# Edits to an antibody Fv directed against a SnoaL-like domain

The target was the SnoaL-like domain from Arachnia propionica.

Target sequence: MSDFRRKLAEFFDAENRRDWDNYREFLHPQVEWVLEEDVIKGRERYCETIVAAYAQSASRFRMHQMLEFEDGRRIATLLVDTDGRRSLDIFEFEDGLIRREWEYLLGCGADWNGRSLSYGRGQEDAGEIPL

Starting Fv, with heavy (HC) and light (LC) chains each numbered sequentially: VH: EVQLVQSGAEVKKPGASVKVSCKASGYKFTLHDMHWVRQAPGQGLEWIGGIFFVIEKTKYRQKFQGRVTMTADTSTSTVYMELSSLRSEDTAVYYCARGMPPNGYVRLYSPLEVWGQGTLVTVSS VL: DVQVTQSPSSLSASVGDRVTITCRSSQSLLDGNDINDLSWYLHKPGKAPQLLIYEASKRASGVPDRFSGSGSGTDFTLTISSLQPEDFATYYCMQNRSKPYTFGQGTKVEIK

Computed backbone of the complex, before any changes:
Amino acid sequence: MSDFRRKLAEFFDAENRRDWDNYREFLHPQVEWVLEEDVIKGRERYCETIVAAYAQSASRFRMHQMLEFEDGRRIATLLVDTDGRRSLDIFEFEDGLIRREWEYLLGCGADWNGRSLSYGRGQEDAGEIPL
Amino acid sequence: EVQLVQSGAEVKKPGASVKVSCKASGYKFTLHDMHWVRQAPGQGLEWIGGIFFVIEKTKYRQKFQGRVTMTADTSTSTVYMELSSLRSEDTAVYYCARGMPPNGYVRLYSPLEVWGQGTLVTVSS
Amino acid sequence: DVQVTQSPSSLSASVGDRVTITCRSSQSLLDGNDINDLSWYLHKPGKAPQLLIYEASKRASGVPDRFSGSGSGTDFTLTISSLQPEDFATYYCMQNRSKPYTFGQGTKVEIK
């Protein structure tokens, strides 16, 4: 079991609990958040942005799948939130911290129950990550 | 409450420059994009450009490239738009406008929710 | 650049009439979250523009429920269900899906 899989599960749990003090400790000081053509640079900007995005929202999300790259440094995650928004997020680790995140938006689909995605694929219970 | 307060009207000659200010209050200045929009007499609304603080970029509409500069002073929560080489067709009311905040997701390009009162710039020979 | 085009350019109507204004985009305005990046603004002489509708169909705070927006992708509509005297204004659609942001040319609504 990759230490990075465990770290990502804890990172997402901190986000869902709005535990921003713990959340920021997973981020490299020079972290980059790549969203489409744009990049949010630095841990402070990253945290300010995510805190603002959830300031008026009770939205939470769940990781449905986690796939490790052969390089041992990157992990792809399939995420869905309580509003049915889906994304593919690729995390790159450096020095045990999240150094870069690529986020690819996949549109809206099934609600947060997490039993299926709207891709027409058969049921795959990747639900909650065993902790 | 969110407020955008702009500097007063300006009268300029062709070839001069004008610098319009927009002082923001009531929110975290650096978390929301700030835009400039103008309306010339008898014309529609025209986006000039914006400062996108979260991604540290400033973007201008191509027709203003080389003549417009948008800057911000975070210590005073003030945005400035400077337009150089003024022409008579630059006579317009200039508005600053703040992007709508995100809610439950990150949004980098926002609708224009809060507007300043406008600044009339008159360019006359 | 993404172009947005309004129709009609102007119209005259009576108090109580249903008014419909359309906006067509040269490209789809759906973002990666399936949100339409199309907004509607009201502009009266001597006043700042006012946001009416965002994300194609959501009313901004304080906007009366006689204003509604609909449409998706490239075709959008602003509807005023029962025109009031204070609704005499010019209406603009704007896309914020890509930079530069672009406005429609405006629709002037005149009260008969």
């Amino acid at each position: 079991m990759s230490d990075f899989r465990r770290k990502l599960a804890e990172f997402f749990d901190a986000e869902n609990r709005r535990d921003w003090d713990n959340y920021r400790e997973f981020l490299h000081p020079q972290v980059e958040w790549v969203l489409e053509e744009d990049v949010i640079k630095g841990r402070e900007r990253y945290c300010e942005t995510i805190v603002a995005a959830y300031a008026q929202s009770a939205s939470r999300f769940r990781m449905h799948q986690m796939l490790e790259f052969e390089d041992g440094r990157r992990i792809a995650t399939l995420l869905v939130d309580t509003d049915g928004r889906r994304s593919l997020d690729i995390f790159e680790f450096e020095d045990g911290l999240i150094r870069r995140e690529w986020e690819y938006l996949l549109g809206c689909g099934a609600d947060w129950n997490g039993r299926s995605l709207s891709y027409g694929r058969g049921q795959e219970d990747a639900g909650e990550i065993p902790l | 409450e969110v407020q955008l307060v702009q500097s007063g009207a300006e009268v300029k000659k062709p070839g001069a420059s004008v610098k319009v200010s927009c002082k923001a209050s009531g929110y975290k200045f650096t978390l929301h994009d700030m835009h400039w929009v103008r309306q010339a007499p008898g014309q529609g609304l025209e986006w000039i450009g914006g400062i996108f603080f979260v991604i540290e970029k400033t973007k201008y509409r191509q027709k203003f490239q080389g003549r417009v500069t948008m800057t911000a002073d975070t210590s005073t929560s003030t945005v400035y738009m400077e337009l150089s080489s003024l022409r008579s067709e630059d006579t317009a009311v200039y508005y600053c406008a703040r992007g709508m905040p995100p809610n439950g997701y990150v949004r980098l390009y926002s609708p224009l929710e809060v507007w300043g009162q406008g600044t009339l710039v008159t360019v006359s020979s | 650049d993404v172009q947005v085009t309004q129709s009609p350019s102007s119209l005259s109507a009576s108090v109580g009439d249903r008014v419909t204004i359309t906006c067509r985009s040269s490209q789809s305005l759906l973002d990666g979250n399936d949100i339409n990046d199309l907004s509607w603004y009201l502009h009266k002489p001597g006043k700042a523009p006012q946001l009416l509708i965002y994300e194609a169909s959501k009313r901004a705070s304080g906007v009366p429920d006689r204003f509604s927006g609909s449409g998706s992708g490239t075709d959008f509509t602003l509807t005023i269900s029962s025109l009031q005297p204070e609704d005499f204004a010019t209406y603009y659609c704007m896309q914020n899906r890509s930079k530069p942001y672009t406005f429609g040319q405006g629709t002037k609504v005149e009260i008969k």

All structures and effects on binding were obtained by computation, and none was measured experimentally.

## Trial 1

HC Leu112Ile/LC Asn33Arg was applied to the starting design. HC Leu112 had no persistent target contact, whereas LC Asn33, in CDR-L1, lay against target Arg85 and Leu105. The pair was predicted to help binding and gave the new working design.

LC Arg33 kept the same neighbours, and HC Ile112 also lacked a stable contact. Elsewhere, HC Pro102 gained packing with target Ala52, and HC Tyr109 with target Asp38. CDR-H3 may have settled more closely, but neither edit could be credited alone.

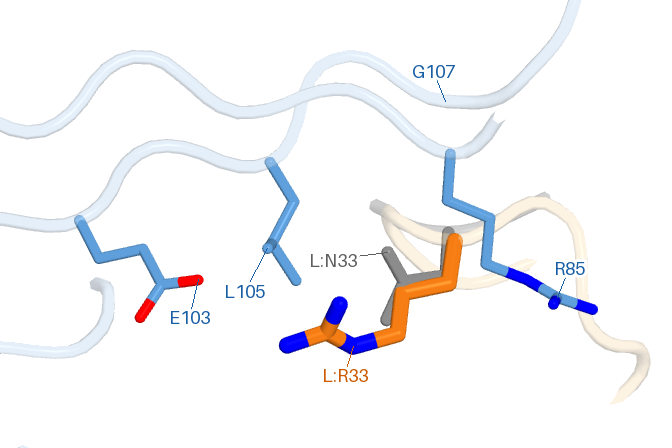
LC Asn33Arg near target Arg85 and Leu105, with the old side chain in gray, the new one in orange and target residues in blue. These views use one predicted model apiece and draw its polar contacts as dashes; some don't hold up in repeat predictions, and the text doesn't count them.

## Trial 2

HC Val54Gly/Glu56Asn altered CDR-H2, where Val54 rested on target Ile40 and Glu56 formed a salt bridge with target Arg45. The change decreased the computed affinity and was dropped.

HC Gly54 only grazed target Ile40 and Arg45, HC Asn56 held no lasting contact, and HC Lys57 lost its salt bridge to target Asp38. Losing hydrophobic contact and charge pairing together probably outweighed a new hydrogen bond from the HC Thr30 backbone to target Arg45.

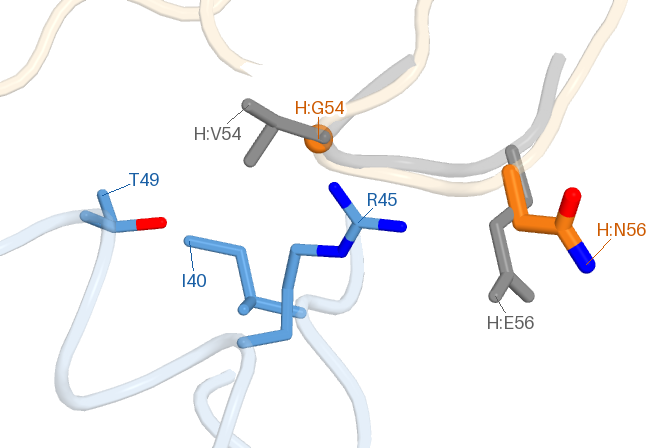
HC Val54Gly/Glu56Asn with target Ile40, Arg45 and Thr49.

## Trial 3

HC Leu108Lys replaced a CDR-H3 residue that sat against target Leu35, Asp38 and Ile40. The edit rendered the Fv a weaker predicted binder and was not kept.

HC Lys108 formed salt bridges with target Glu36, Glu37 and Asp38, but left the two hydrophobic residues, and HC Tyr109 lost its hold on target Asp38. Ion pairs carry a cost in shedding water, and these apparently did not make up for leucine's nonpolar fit.

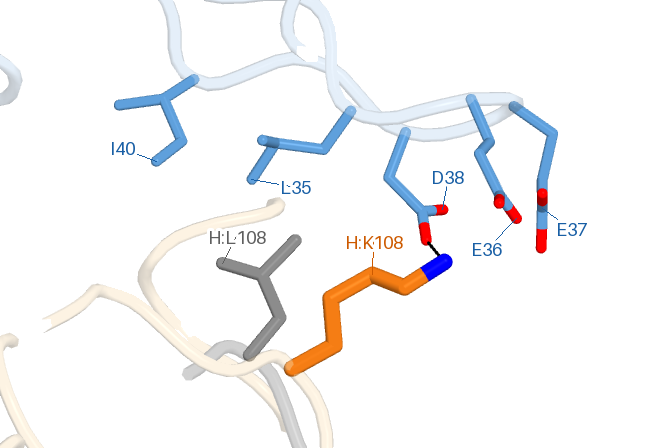
HC Leu108Lys among target Leu35, Glu36, Glu37, Asp38 and Ile40.

## Trial 4

HC Pro102Leu changed a CDR-H3 residue that touched Ala52 and Ala53 on a target helix. The edit was modelled as binding-neutral, and the working design retained proline.

HC Leu102 contacted both alanines and also reached target Thr49. The added surface may have been offset by the loss of proline's backbone rigidity.

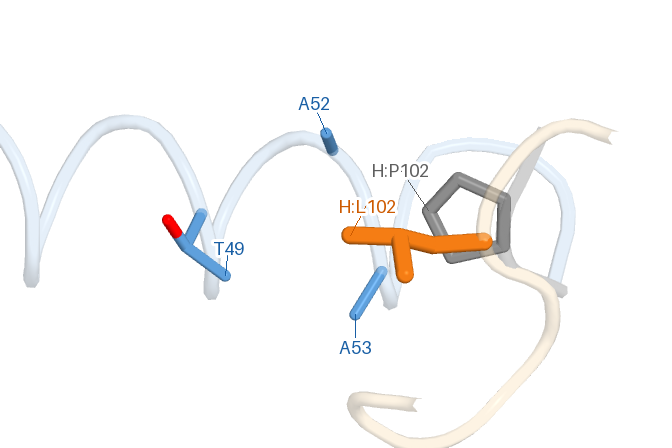
HC Pro102Leu beside target Thr49, Ala52 and Ala53.

## Trial 5

LC Arg33Glu reversed the charge of the residue lying against target Arg85 and Leu105. The change lowered the predicted affinity, so arginine stayed.

LC Glu33 touched the same residues, leaving the result unexplained by contacts. Repulsion from nearby target Glu103 was one possibility, although target arginines were also close.

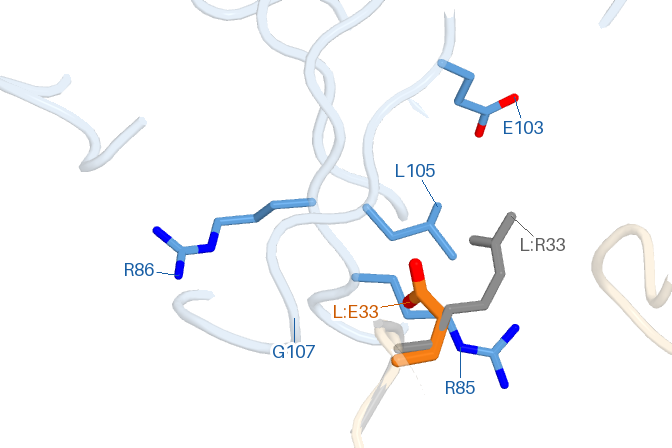
LC Arg33Glu with target Arg85, Arg86, Glu103 and Leu105.

## Trial 6

HC Leu31Tyr/HC Ile55His/LC Gly32Met spanned three loops. HC Leu31 contacted target Glu48, HC Ile55 contacted target Asp38, and LC Gly32 shared a main-chain hydrogen bond with target Gly107. The combination made the Fv a far weaker predicted binder and was discarded.

The complex could not be modelled reliably, so no new contacts were assigned. The larger side chains may have crowded the interface, or CDR-L1 may have needed glycine's conformational freedom, but no single edit could be blamed.

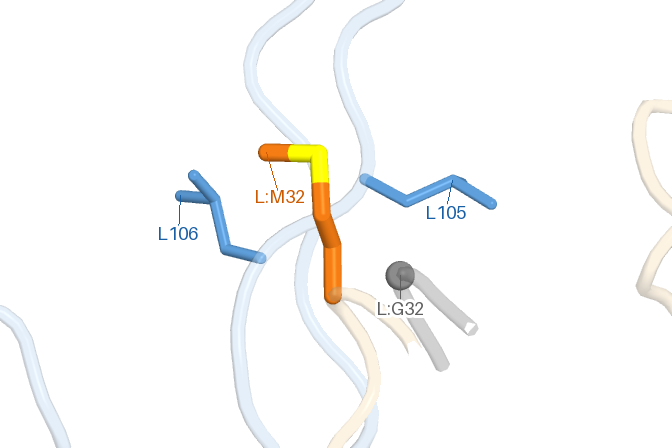
LC Gly32Met near target Leu105 and Leu106.

## Trial 7

HC Pro102Ile/Asn103Tyr changed adjacent CDR-H3 residues. The proline rested on target Ala52 and Ala53, while the asparagine only brushed target Ala53, Gln56 and Ser57. The pair was computed to hinder binding and was set aside.

HC Ile102 kept target Ala53 but lost Ala52, and HC Tyr103 leaned on target Gln56. The loop may have fitted the helix less well, through either edit or both.

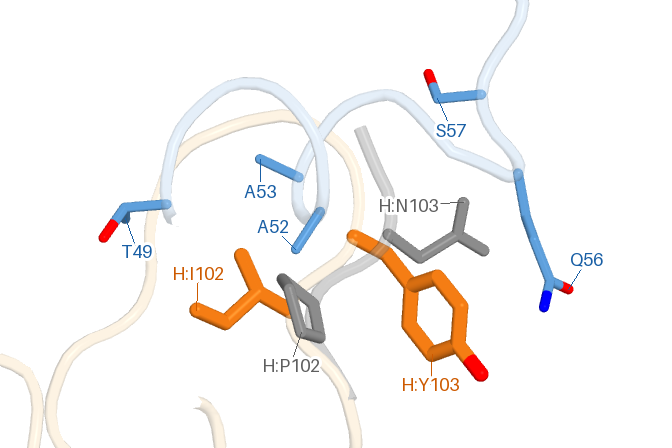
HC Pro102Ile/Asn103Tyr with target Ala52, Ala53, Gln56 and Ser57.

## Trial 8

HC Ile55Tyr enlarged a CDR-H2 side chain that abutted target Asp38. The change reduced the modelled affinity and was not adopted.

HC Tyr55 touched target Asp38 and Ile40, and other Fv residues gained contacts with target Glu36 and Glu37. However, HC Leu108 and Tyr109 both lost target Asp38, suggesting that the ring disturbed the seating of CDR-H3 on this strand.

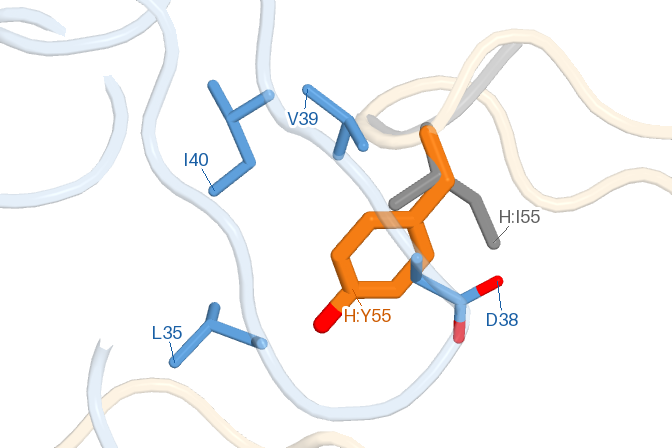
HC Ile55Tyr beside target Leu35, Asp38, Val39 and Ile40.

## Trial 9

The edits were HC Glu56Asp/HC Tyr109Arg/LC Leu30Ile. HC Glu56 paired with target Arg45, HC Tyr109 lay against target Asp38 and hydrogen-bonded to it, and LC Leu30 had no stable target contact. The set rendered the Fv a stronger predicted binder and entered the working design.

HC Asp56 preserved the salt bridge, HC Arg109 formed one with target Glu36, and LC Ile30 remained without a regular partner. LC Lys99 gained a salt bridge to target Asp38 and HC Val106 reached target Leu35, while HC Leu108 lost target Asp38 and LC Arg33 lost target Arg85. Better charge matching along the acidic strand was a plausible cause, although the contributions were not separated.

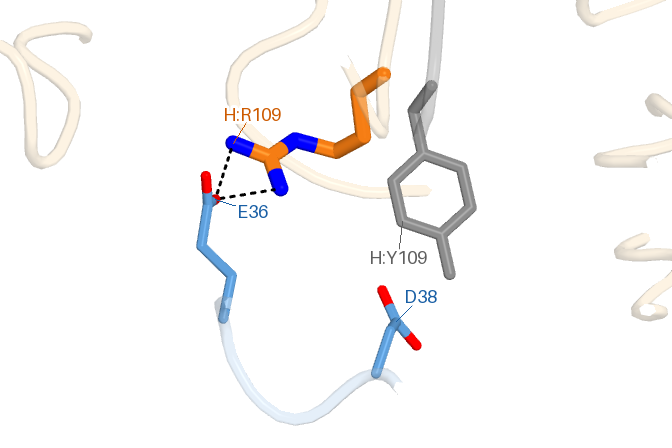
HC Tyr109Arg with target Glu36 and Asp38.

## Trial 10

HC Asp56Ser/Gly104Glu replaced the partner of target Arg45 and a glycine whose backbone hydrogen-bonded to that of target Ala53. The pair was predicted to hinder binding, and the working design stood.

HC Ser56 lost the salt bridge. HC Glu104 retained the backbone bond and added contact with target Tyr54 and Ser57, and HC Tyr105 and Leu108 also gained contacts. As in trial 2, removing the acid at HC position 56 was a likely cost, but neither trial isolated it.

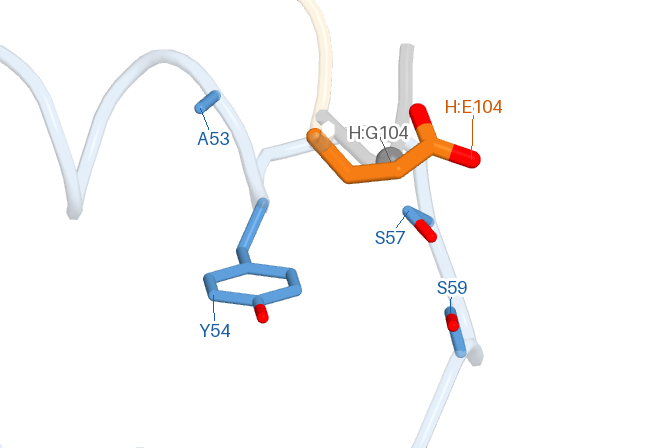
HC Gly104Glu near target Ala53, Tyr54 and Ser57.

## Trial 11

LC Pro100Ile altered a CDR-L3 residue with no sustained target contact. The change increased the computed affinity and was carried forward.

LC Ile100 did not engage the target either, but HC Leu108 regained contact with target Asp38. The benefit was presumably indirect, perhaps arising from how CDR-L3 supported the neighbouring CDR-H3.

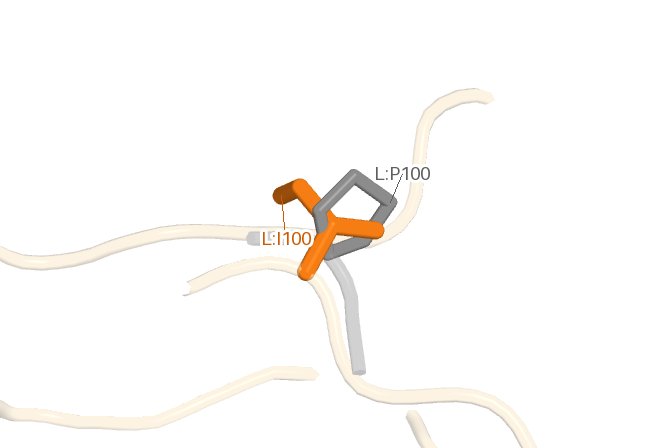
LC Pro100Ile, with no target residue close enough to be drawn.

## Trial 12

HC Arg109Tyr restored the original residue at a position where, in the current working design, arginine no longer held a consistent target contact. The edit left the Fv neither more nor less potent in predicted binding, and arginine was retained.

HC Tyr109 recovered its packing and hydrogen bond with target Asp38. Some contacts were gained elsewhere, while HC Val106 lost target Leu35. These shifts apparently balanced, which also cautioned against crediting trial 9 to the arginine alone.

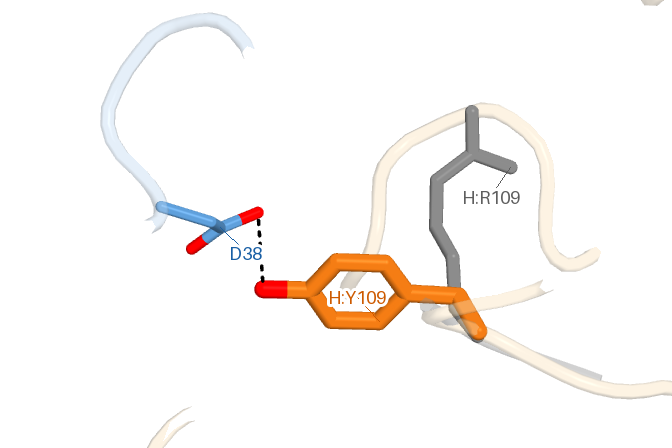
HC Arg109Tyr beside target Asp38.

## Trial 13

HC Val54Trp placed a large aromatic residue where valine met target Ile40. The edit was expected to hinder binding and was not kept.

HC Trp54 still touched target Ile40, and HC Leu108 gained contact with target Glu36, so the contacts offered no clear explanation. The site may have been too confined to accommodate an indole comfortably.

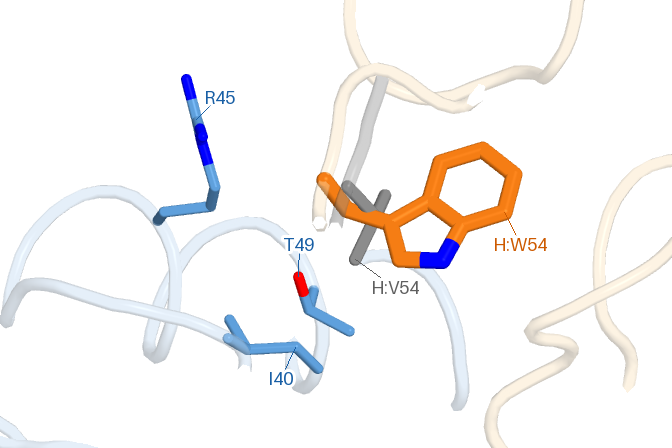
HC Val54Trp with target Ile40, Arg45 and Thr49.

## Trial 14

HC Asp33Pro/Pro102Leu changed a CDR-H1 aspartate with no persistent target contact and the proline resting on target Ala52 and Ala53. The change decreased the predicted affinity and was dropped.

HC Leu102 kept both alanine contacts, and LC Arg33 regained target Arg85, neither of which explained the decline. Because HC Pro102Leu had been neutral in an earlier working design, HC Pro33 was the likelier cause, possibly through distortion of CDR-H1.

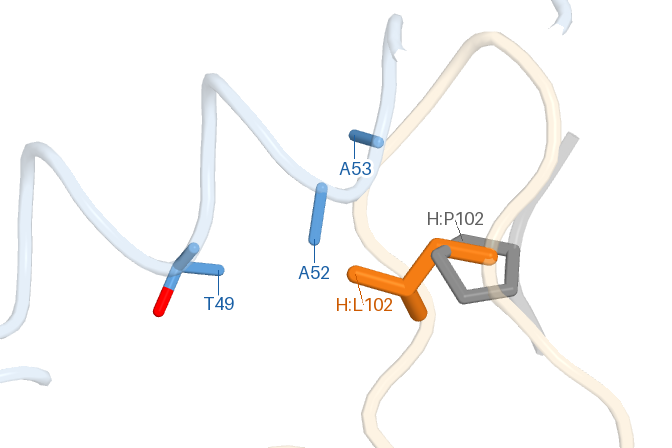
HC Pro102Leu near target Thr49, Ala52 and Ala53.

## Trial 15

HC Arg109Tyr/Ser110Pro replaced two CDR-H3 residues that lacked stable target contacts. The pair was computed to be binding-neutral, leaving the working design unchanged.

HC Tyr109 again lay against target Asp38 and hydrogen-bonded to it, while HC Pro110 found no lasting partner. The resemblance to trial 12 suggested that proline was tolerated but added little.

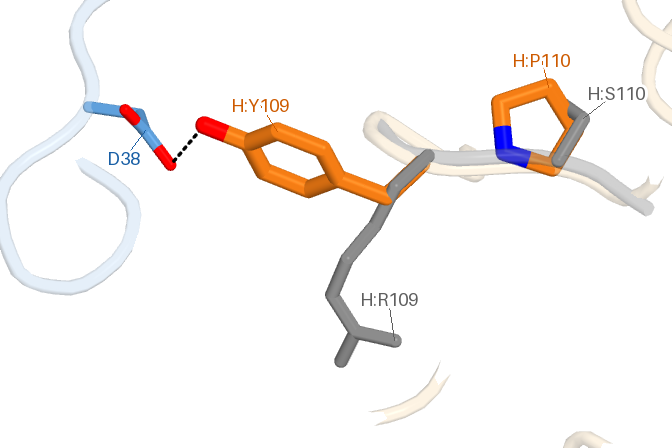
HC Arg109Tyr/Ser110Pro with target Asp38.

## Final design and target preferences

The best design emerged from trial 11 and was predicted to bind far better than the start. It carried HC Glu56Asp/Tyr109Arg/Leu112Ile and LC Leu30Ile/Asn33Arg/Pro100Ile.

Final sequence: VH: EVQLVQSGAEVKKPGASVKVSCKASGYKFTLHDMHWVRQAPGQGLEWIGGIFFVIDKTKYRQKFQGRVTMTADTSTSTVYMELSSLRSEDTAVYYCARGMPPNGYVRLRSPIEVWGQGTLVTVSS VL: DVQVTQSPSSLSASVGDRVTITCRSSQSLIDGRDINDLSWYLHKPGKAPQLLIYEASKRASGVPDRFSGSGSGTDFTLTISSLQPEDFATYYCMQNRSKIYTFGQGTKVEIK

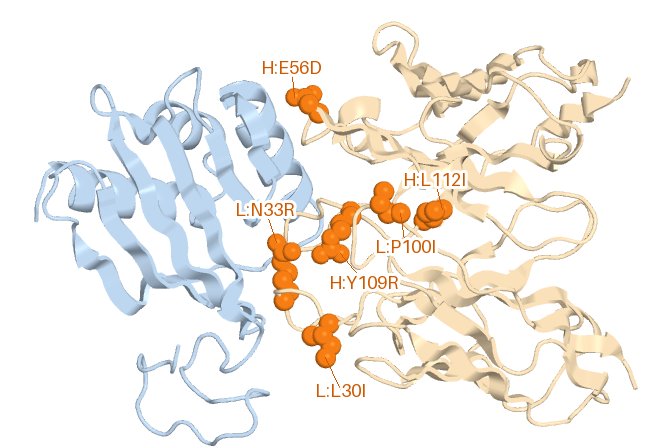
The whole final complex, with the target in pale blue, the Fv in pale orange and side chains that differ from the start as orange spheres.

The predictions favored moderately sized aliphatic side chains against the target's strands: HC Val54 on target Ile40, HC Ile55 on target Asp38, HC Val106 on target Trp33 and Leu35, and HC Leu108 on target Leu35 and Asp38. Along the target helix, HC Leu31 met Glu48, and proline or leucine at HC position 102 covered Ala52 and Ala53. Backbone hydrogen bonds joined HC Gly104 to target Ala53 and LC Gly32 to target Gly107, while LC Asp34 bonded to the backbone of target Cys108.

Around these contacts, the favored designs kept an acid at HC position 56 opposite target Arg45. In the final model, HC Lys28 paired with target Glu48, and HC Lys57 and LC Lys99 with target Asp38. Arginine and tyrosine served about equally at HC position 109, and isoleucine was preferred to proline at LC position 100 despite lying away from the target.

The predictions disfavored lysine at HC position 108, tryptophan at HC position 54, tyrosine at HC position 55 and glutamate at LC position 33. Overall, they favored preserving the compact nonpolar contacts over exchanging them for bulky rings or extra salt bridges.